Client: The site on bacterial TsaE, a tRNA threonylcarbamoyladenosine biosynthesis protein, mixes greasy side chains with acidic ones and loop backbone. How can a small helical binder cover the grease without stranding the polar groups?

Target sequence: MIQITTRSADETLELGEKIGARLIAGDLILLFGDLGAGKTCLTQGICQGVGLEKEAYIRSPTFTLINEYHAKIPIFHVDLYRLEEEAEIINLGLEEIIYSPAVTIIEWSEKLKSEKNSNEFKYGIQDRLEIHISSKNETLREFTLLPVNLSPREPSLFPLL

Starting binder: MSLEEQIEEIEEALARIDRLMEYSKKYAEEQKQKMATDPDAERQYQKLMRGYPLFARRYKELEELLEEVRRAKAAQ

In silico complex, binder last:
């Protein structure tokens, strides 16, 4: 578990790029945090680090729930903010995306927690990077990075951490 | 959501699974060739193997749902 603080959107973007550069096909990134905490900015950085062109525009898929981007690796950006029922997840095909060789980034991953056990996730999610984002003020953001079941890669994901 | 809109969403989901399955097969072969020397490749290969039954089951479920919704639309 590693904590990192950023002081601007540019620093958050740079953090995302460092994270994305270490990701490989099939990696699942779960984002947690309140509205406006910087999830979409971080996601843009992550996508750039994976290899998406910097001119490509990342938008939150709040209404569409899933946006697909095509770098050298397929990238799925998922936003569960408006998710009201579990049946909507099933109809979207989210489970298939999670187990695919894409890099998948899910905003509002709180909605994937098991109702019976908040320490577990739906759909058998085990291998993941959790990023918990806290807004301390208008410019400061604190990121808690928690790799889960990613050995032997865990040291190599965050060599500066 | 109209029945026509439901059909379009299901067709999009099926097409997405087809693309992912095609990419997954290619990616799995690439990882298999590297497994002896790359622990990350072995881990990725094992994750893909765990996912294939899920892809197949979900694809079949969506096909059955699509047929059901198409029948409902035809009965209008």
């Amino acid at each position: 578990m590693i904590q990192i603080t950023t002081r601007s959107a540019d620093e958050t973007l740079e953090l995302g790029e460092k994270i994305g550069a270490r990701l490989i096909a099939g990696d699942l990134i779960l984002l947690f945090g309140d509205l406006g905490a910087g999830k979409t900015c971080l996601t843009q950085g992550i996508c750039q680090g994976v290899g998406l062109e910097k001119e490509a525009y990342i938008r939150s898929p709040t209404f569409t729930l899933i946006n697909e981007y095509h770098a050298k690796i397929p990238i799925f950006h998922v936003d569960l903010y408006r998710l009201e029922e579990e049946a909507e997840i099933i109809n979207l095909g989210l489970e298939e995306i999670i187990y695919s060789p894409a890099v998948t980034i899910i905003e509002w991953s709180e909605k994937l927690k098991s109702e019976k056990n908040s320490n577990e996730f739906k759909y058998g999610i085990q291998d993941r990077l959790e990023i918990h984002i806290s807004s301390k003020n208008e410019t400061l953001r604190e990121f808690t990075l928690l790799p889960v079941n990613l050995s032997p890669r865990e040291p190599s994901l965050f060599p500066l951490l | 959501m109209s029945l026509e809109e439901q059909i379009e969403e299901i067709e999009e989901a099926l097409a997405r699974i087809d693309r992912l399955m095609e990419y997954s097969k290619k990616y799995a072969e690439e990882q298999k060739q590297k497994m002896a020397t790359d622990p990350d490749a072995e881990r990725q290969y094992q994750k893909l193997m765990r996912g294939y039954p899920l892809f197949a089951r979900r694809y079949k479920e969506l096909e059955e749902l699509l047929e059901e919704v198409r029948r409902a639309k035809a009965a209008q």

Consultant: Burying nonpolar surface generally pays, provided any polar group buried with it finds a partner. All the structures and binding effects here are calculated, and would need experiments to confirm them.

Client: What does R16Y/R19N do in the binder's first helix?

Consultant: Predicted binding is weaker. R16 originally lies against target F76 and hydrogen-bonds to the backbone of target L92, while R19 forms a salt bridge with target E68. The candidate gives up both positive charges, but has no reliable pose to show which matters.

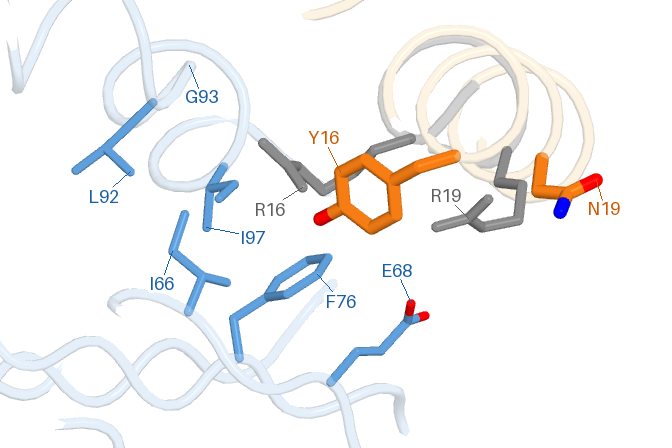
R16Y/R19N near target E68, F76 and L92, with old side chains gray, new ones orange and target residues blue. These views use one predicted model apiece and draw its polar contacts as dashes; the text counts only contacts that most of the models share.

Client: And R16N/F55T?

Consultant: The calculation disfavors it. F55, on the second helix, normally rests on target E96 and S100. Both replacements are shorter and may fall short of their partners, though the placement is too uncertain to tell.

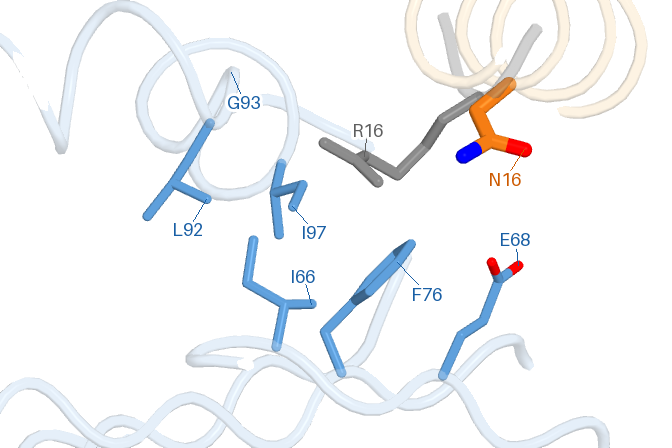
R16N laid onto the earlier design's pose, near target F76 and L92.

Client: How about R16I/L54F?

Consultant: It is expected to be a weaker binder. Isoleucine cannot make R16's side-chain hydrogen bond, and phenylalanine adds bulk where L54 meets target E95 and Y99. Again the pose is uncertain, so the starting design remains the running best.

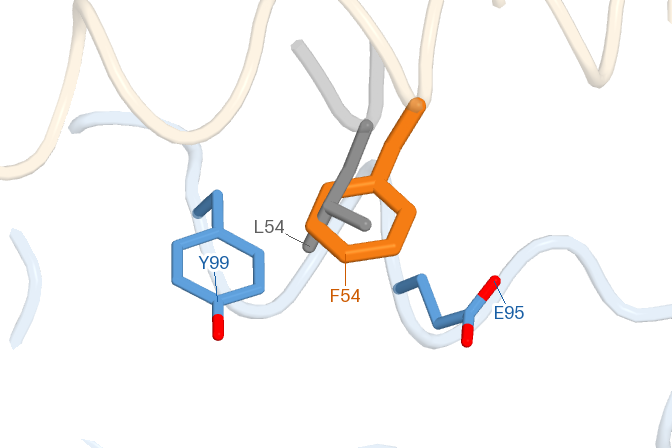
L54F beside target E95 and Y99.

Client: What about L62Y, on the second helix?

Consultant: Predicted binding is improved, making this the running best. Leucine has no lasting contact here. Tyrosine leans on target L92 and hydrogen-bonds to target E96 and the backbone of L92 and G93. A ring tipped with a hydroxyl seems suited to this partly greasy, partly polar spot.

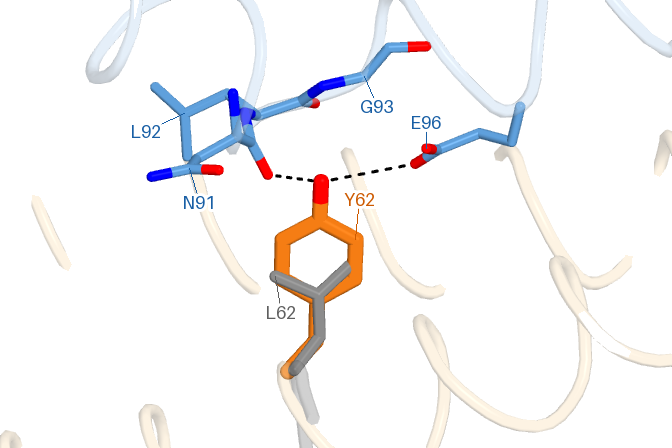
L62Y with target L92, G93 and E96.

Client: Suppose we add Y27V/Y62H?

Consultant: That comes out behind in the prediction. On the first helix, valine keeps Y27's contact with target P101 but loses A25. The shorter H62 only grazes target I90 and N91, without the tyrosine's hydrogen bonds. Either loss could be responsible.

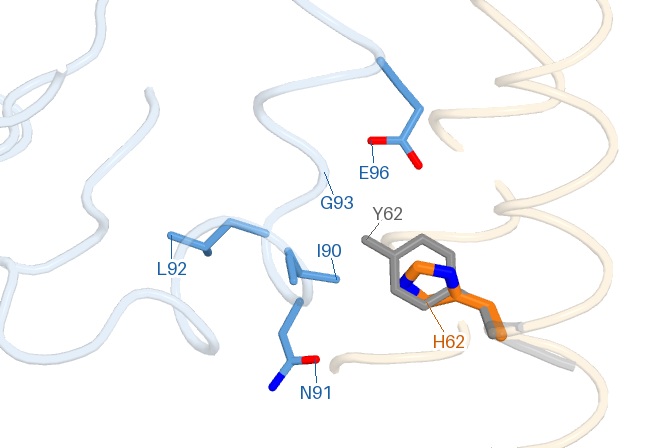
Y62H near target I90, N91, L92 and E96.

Client: And Q44A/F55L, both on the second helix?

Consultant: Predicted binding is reduced. Alanine gives up Q44's contact with target I24, and L55 touches target E96 but no longer S100. Binder Y62 also loses its hydrogen bond to E96. New contacts, including a salt bridge from binder R58 to target E95, apparently do not compensate.

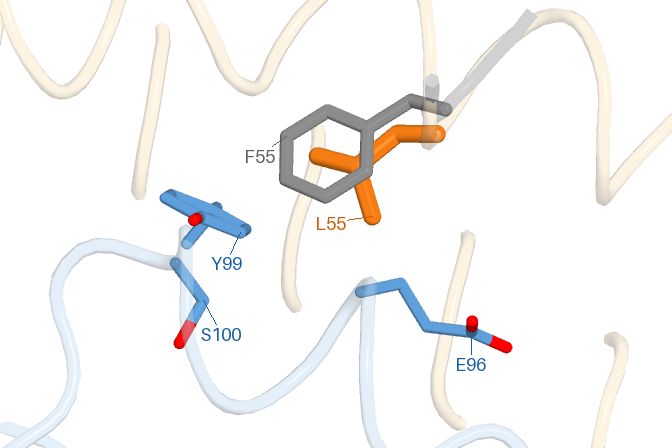
F55L beside target E96 and S100.

Client: What happens with D40W/R50A on that helix?

Consultant: The calculation favors it, and both mutations join the running best. D40 touches only target R153, whereas tryptophan spreads across D127, L150, P152 and R153. Position 50 trades a glancing contact with target D127 for one with Y99. The broad indole ring is the likelier contributor, but neither mutation is tested alone.

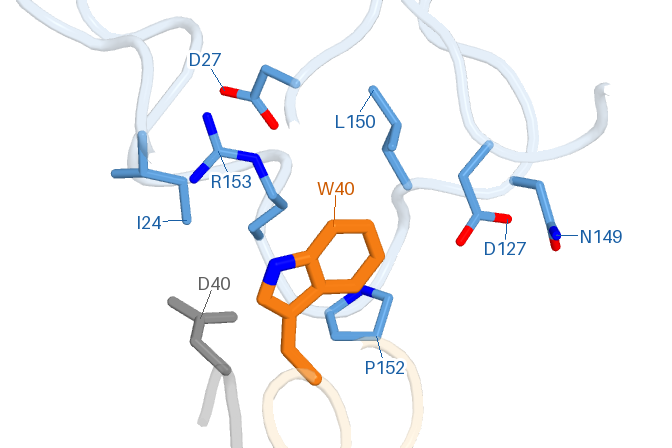
D40W with target D127, L150, P152 and R153.

Client: What does L48V do?

Consultant: Predicted binding is essentially unchanged, so the running best keeps leucine. L48 sits against target P101, while the shorter valine merely brushes P101 and Y99. Close packing there may be dispensable, or offset by binder R58 newly meeting target I90.

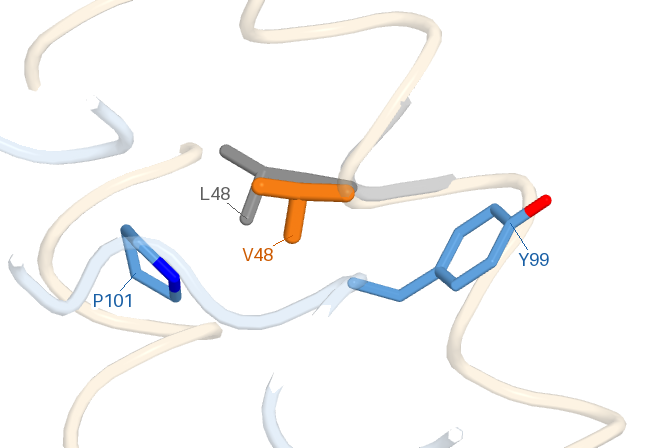
L48V near target Y99 and P101.

Client: How does E9I/Y23W fare, on the first helix?

Consultant: It is expected to be a stronger binder and becomes the running best. E9 has no stable partner, but isoleucine settles on target F63 and T64. Tryptophan exchanges Y23's contact with target P101 for H70 and F76, keeping P74. Binder E5 now reaches target F63, and binder Q6 and I10 reach target I89, although R16 loses its backbone hydrogen bond. Wider nonpolar coverage plausibly explains the gain, which belongs to the pair.

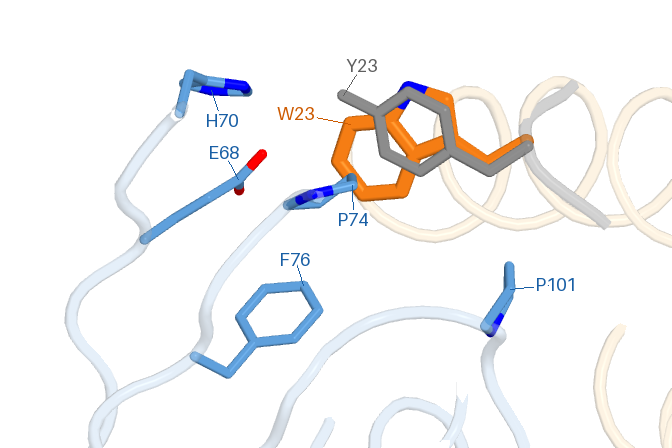
Y23W with target H70, P74, F76 and P101.

Client: What about R43K/F55Y, on the second helix?

Consultant: Predicted binding is about level. Lysine preserves R43's salt bridge with target D127 and hydrogen bond to the backbone of target N149. Tyrosine lies on target E96 as phenylalanine does. Neither is carried forward.

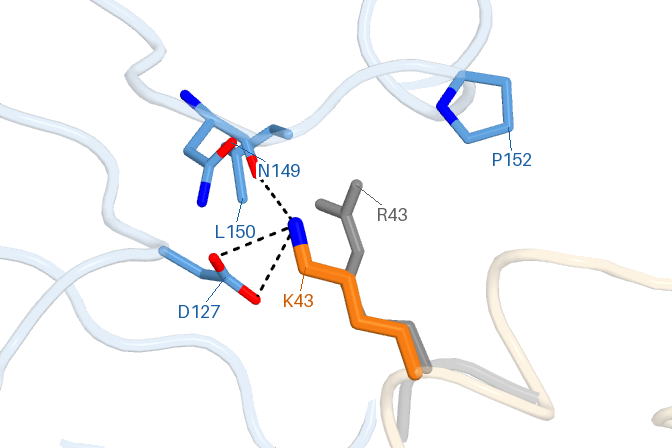
R43K with target D127 and N149.

Client: And R16I/R43K?

Consultant: This candidate comes out behind in the prediction. I16 still touches target F76, and K43 keeps arginine's polar links, so the contacts offer no clear explanation.

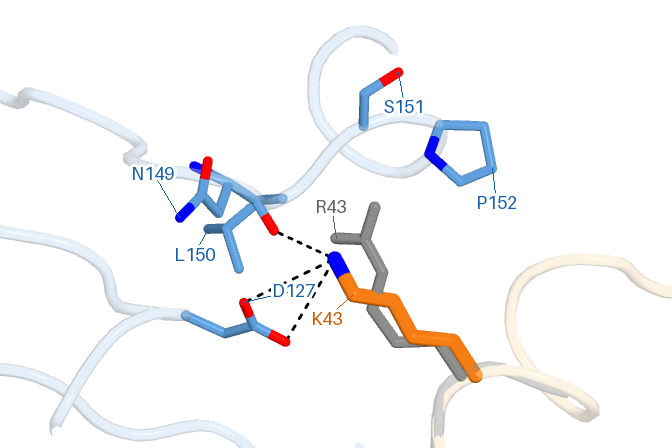
R43K near target D127, N149 and S151.

Client: What about R43K alone?

Consultant: Predicted binding is unchanged, as are the links to target D127 and N149, and the running best stands. That points to R16I as the liability in the previous pair. Perhaps arginine's length or positive charge suits position 16, near the target's acidic residues.

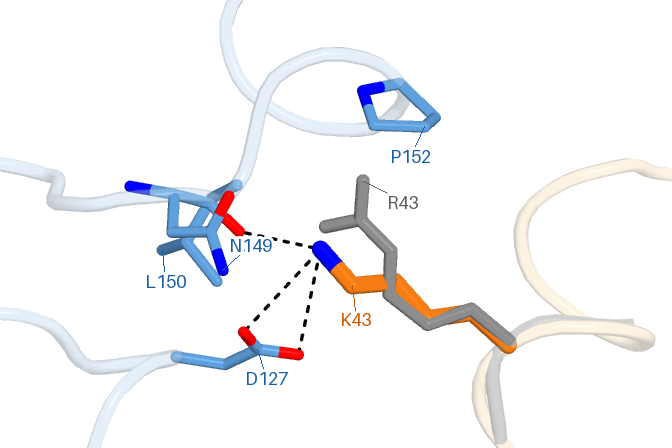
R43K beside target D127, N149 and L150.

Client: And R43K/A72K?

Consultant: The calculation has no real preference, so neither is kept. K43 again holds target D127 and N149. Position 72, late in the second helix, makes no sustained target contact with either side chain.

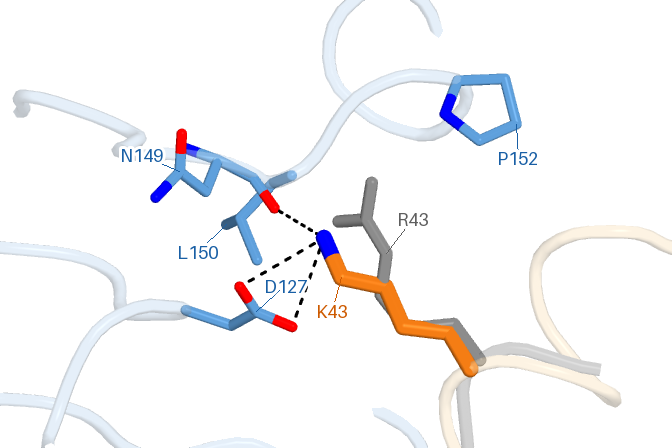
R43K near target D127, N149 and P152.

Client: What does L20N do, in the first helix?

Consultant: Predicted binding is far weaker. Leucine nestles among target F76, E96, I97 and S100, while asparagine retains only F76. Some packing by binder E5, I9 and R58 also disappears, despite a new salt bridge from binder R16 to target E96. A polar amide probably pays to shed water here while filling this largely greasy patch poorly.

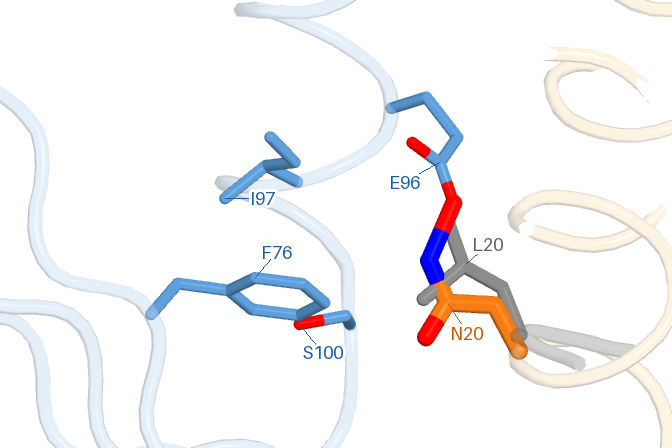
L20N among target F76, E96, I97 and S100.

Client: How about F55Y by itself?

Consultant: Predicted binding stays about the same, and phenylalanine is retained. Both rings rest on target E96, and the hydroxyl finds no new partner. Binder I17 loses target E96 and binder L20 loses target S100, apparently at little cost.

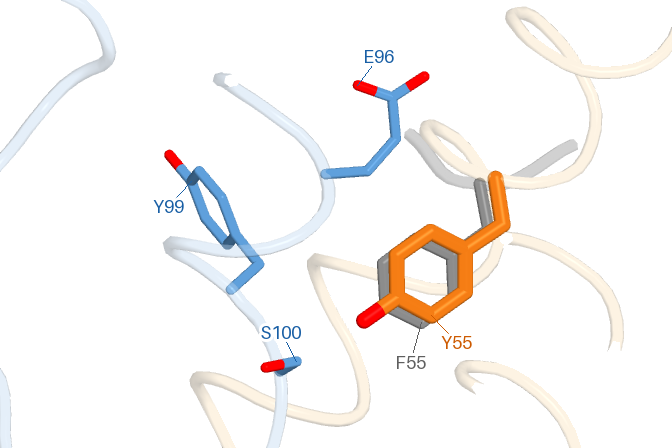
F55Y near target E96, Y99 and S100.

Client: What about Y27F/R43S?

Consultant: It is expected to be a much weaker binder. Phenylalanine still covers target A25 and P101, but lacks the hydroxyl for Y27's hydrogen bond to the A25 backbone. Serine loses R43's links to target D127 and N149, and binder K47 lets go of target I98 and Y99. The lost polar contacts probably matter, but their shares cannot be separated.

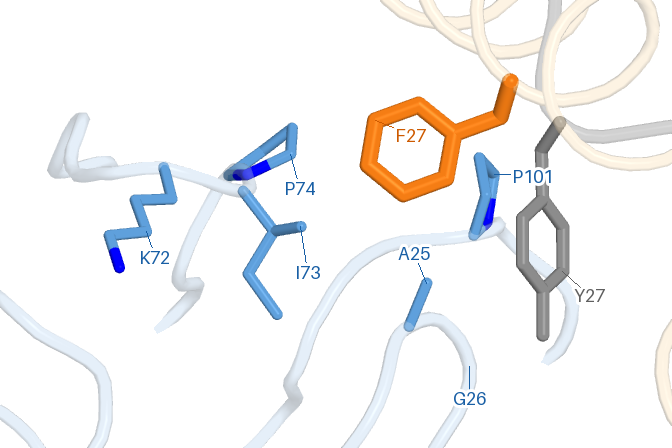
Y27F with target A25 and P101.

Client: And R16H/R43P?

Consultant: The calculation strongly disfavors it. Histidine leaves target F76 and only skims I66. Proline abandons target D127 and N149, and may distort the second helix because it lacks a backbone NH. Either mutation could do damage.

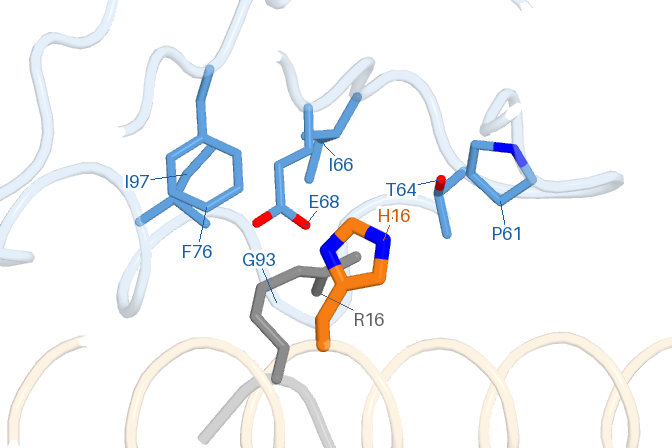
R16H near target I66 and F76.

Client: Which design comes out best overall?

Consultant: The one carrying E9I/Y23W/D40W/R50A/L62Y. Its predicted binding is far stronger than the starting design's, and its interface is modelled with confidence.

Final binder: MSLEEQIEIIEEALARIDRLMEWSKKYAEEQKQKMATDPWAERQYQKLMAGYPLFARRYKEYEELLEEVRRAKAAQ

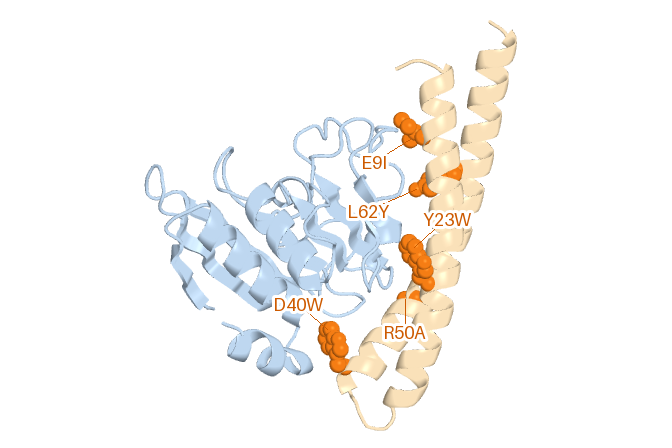
The final complex, with the target pale blue, the binder pale orange and side chains that differ from the start as orange spheres.

Client: So what does this target want from a binder?

Consultant: The predictions favor nonpolar coverage bordered by polar partners. The clearest single-mutation evidence supports leucine at binder position 20, against target F76 and I97, and tyrosine at 62, hydrogen-bonding around target G93 and E96. Isoleucine at 9 and tryptophans at 23 and 40 extend the coverage, though each is supported only as part of a pair.

They also favor arginine at binder position 16 and either arginine or lysine at 43, facing target D127. Binder R19 and R58 pair with target glutamates, and Y27 bonds to loop backbone, but their individual worth is unresolved. Position 55 accepts phenylalanine or tyrosine, and 48 tolerates valine. The changes to avoid, by these predictions, are a small polar residue at 20 and, judging from paired mutations, replacing R16, removing the charge at 43, or shrinking the rings at 27, 55 and 62.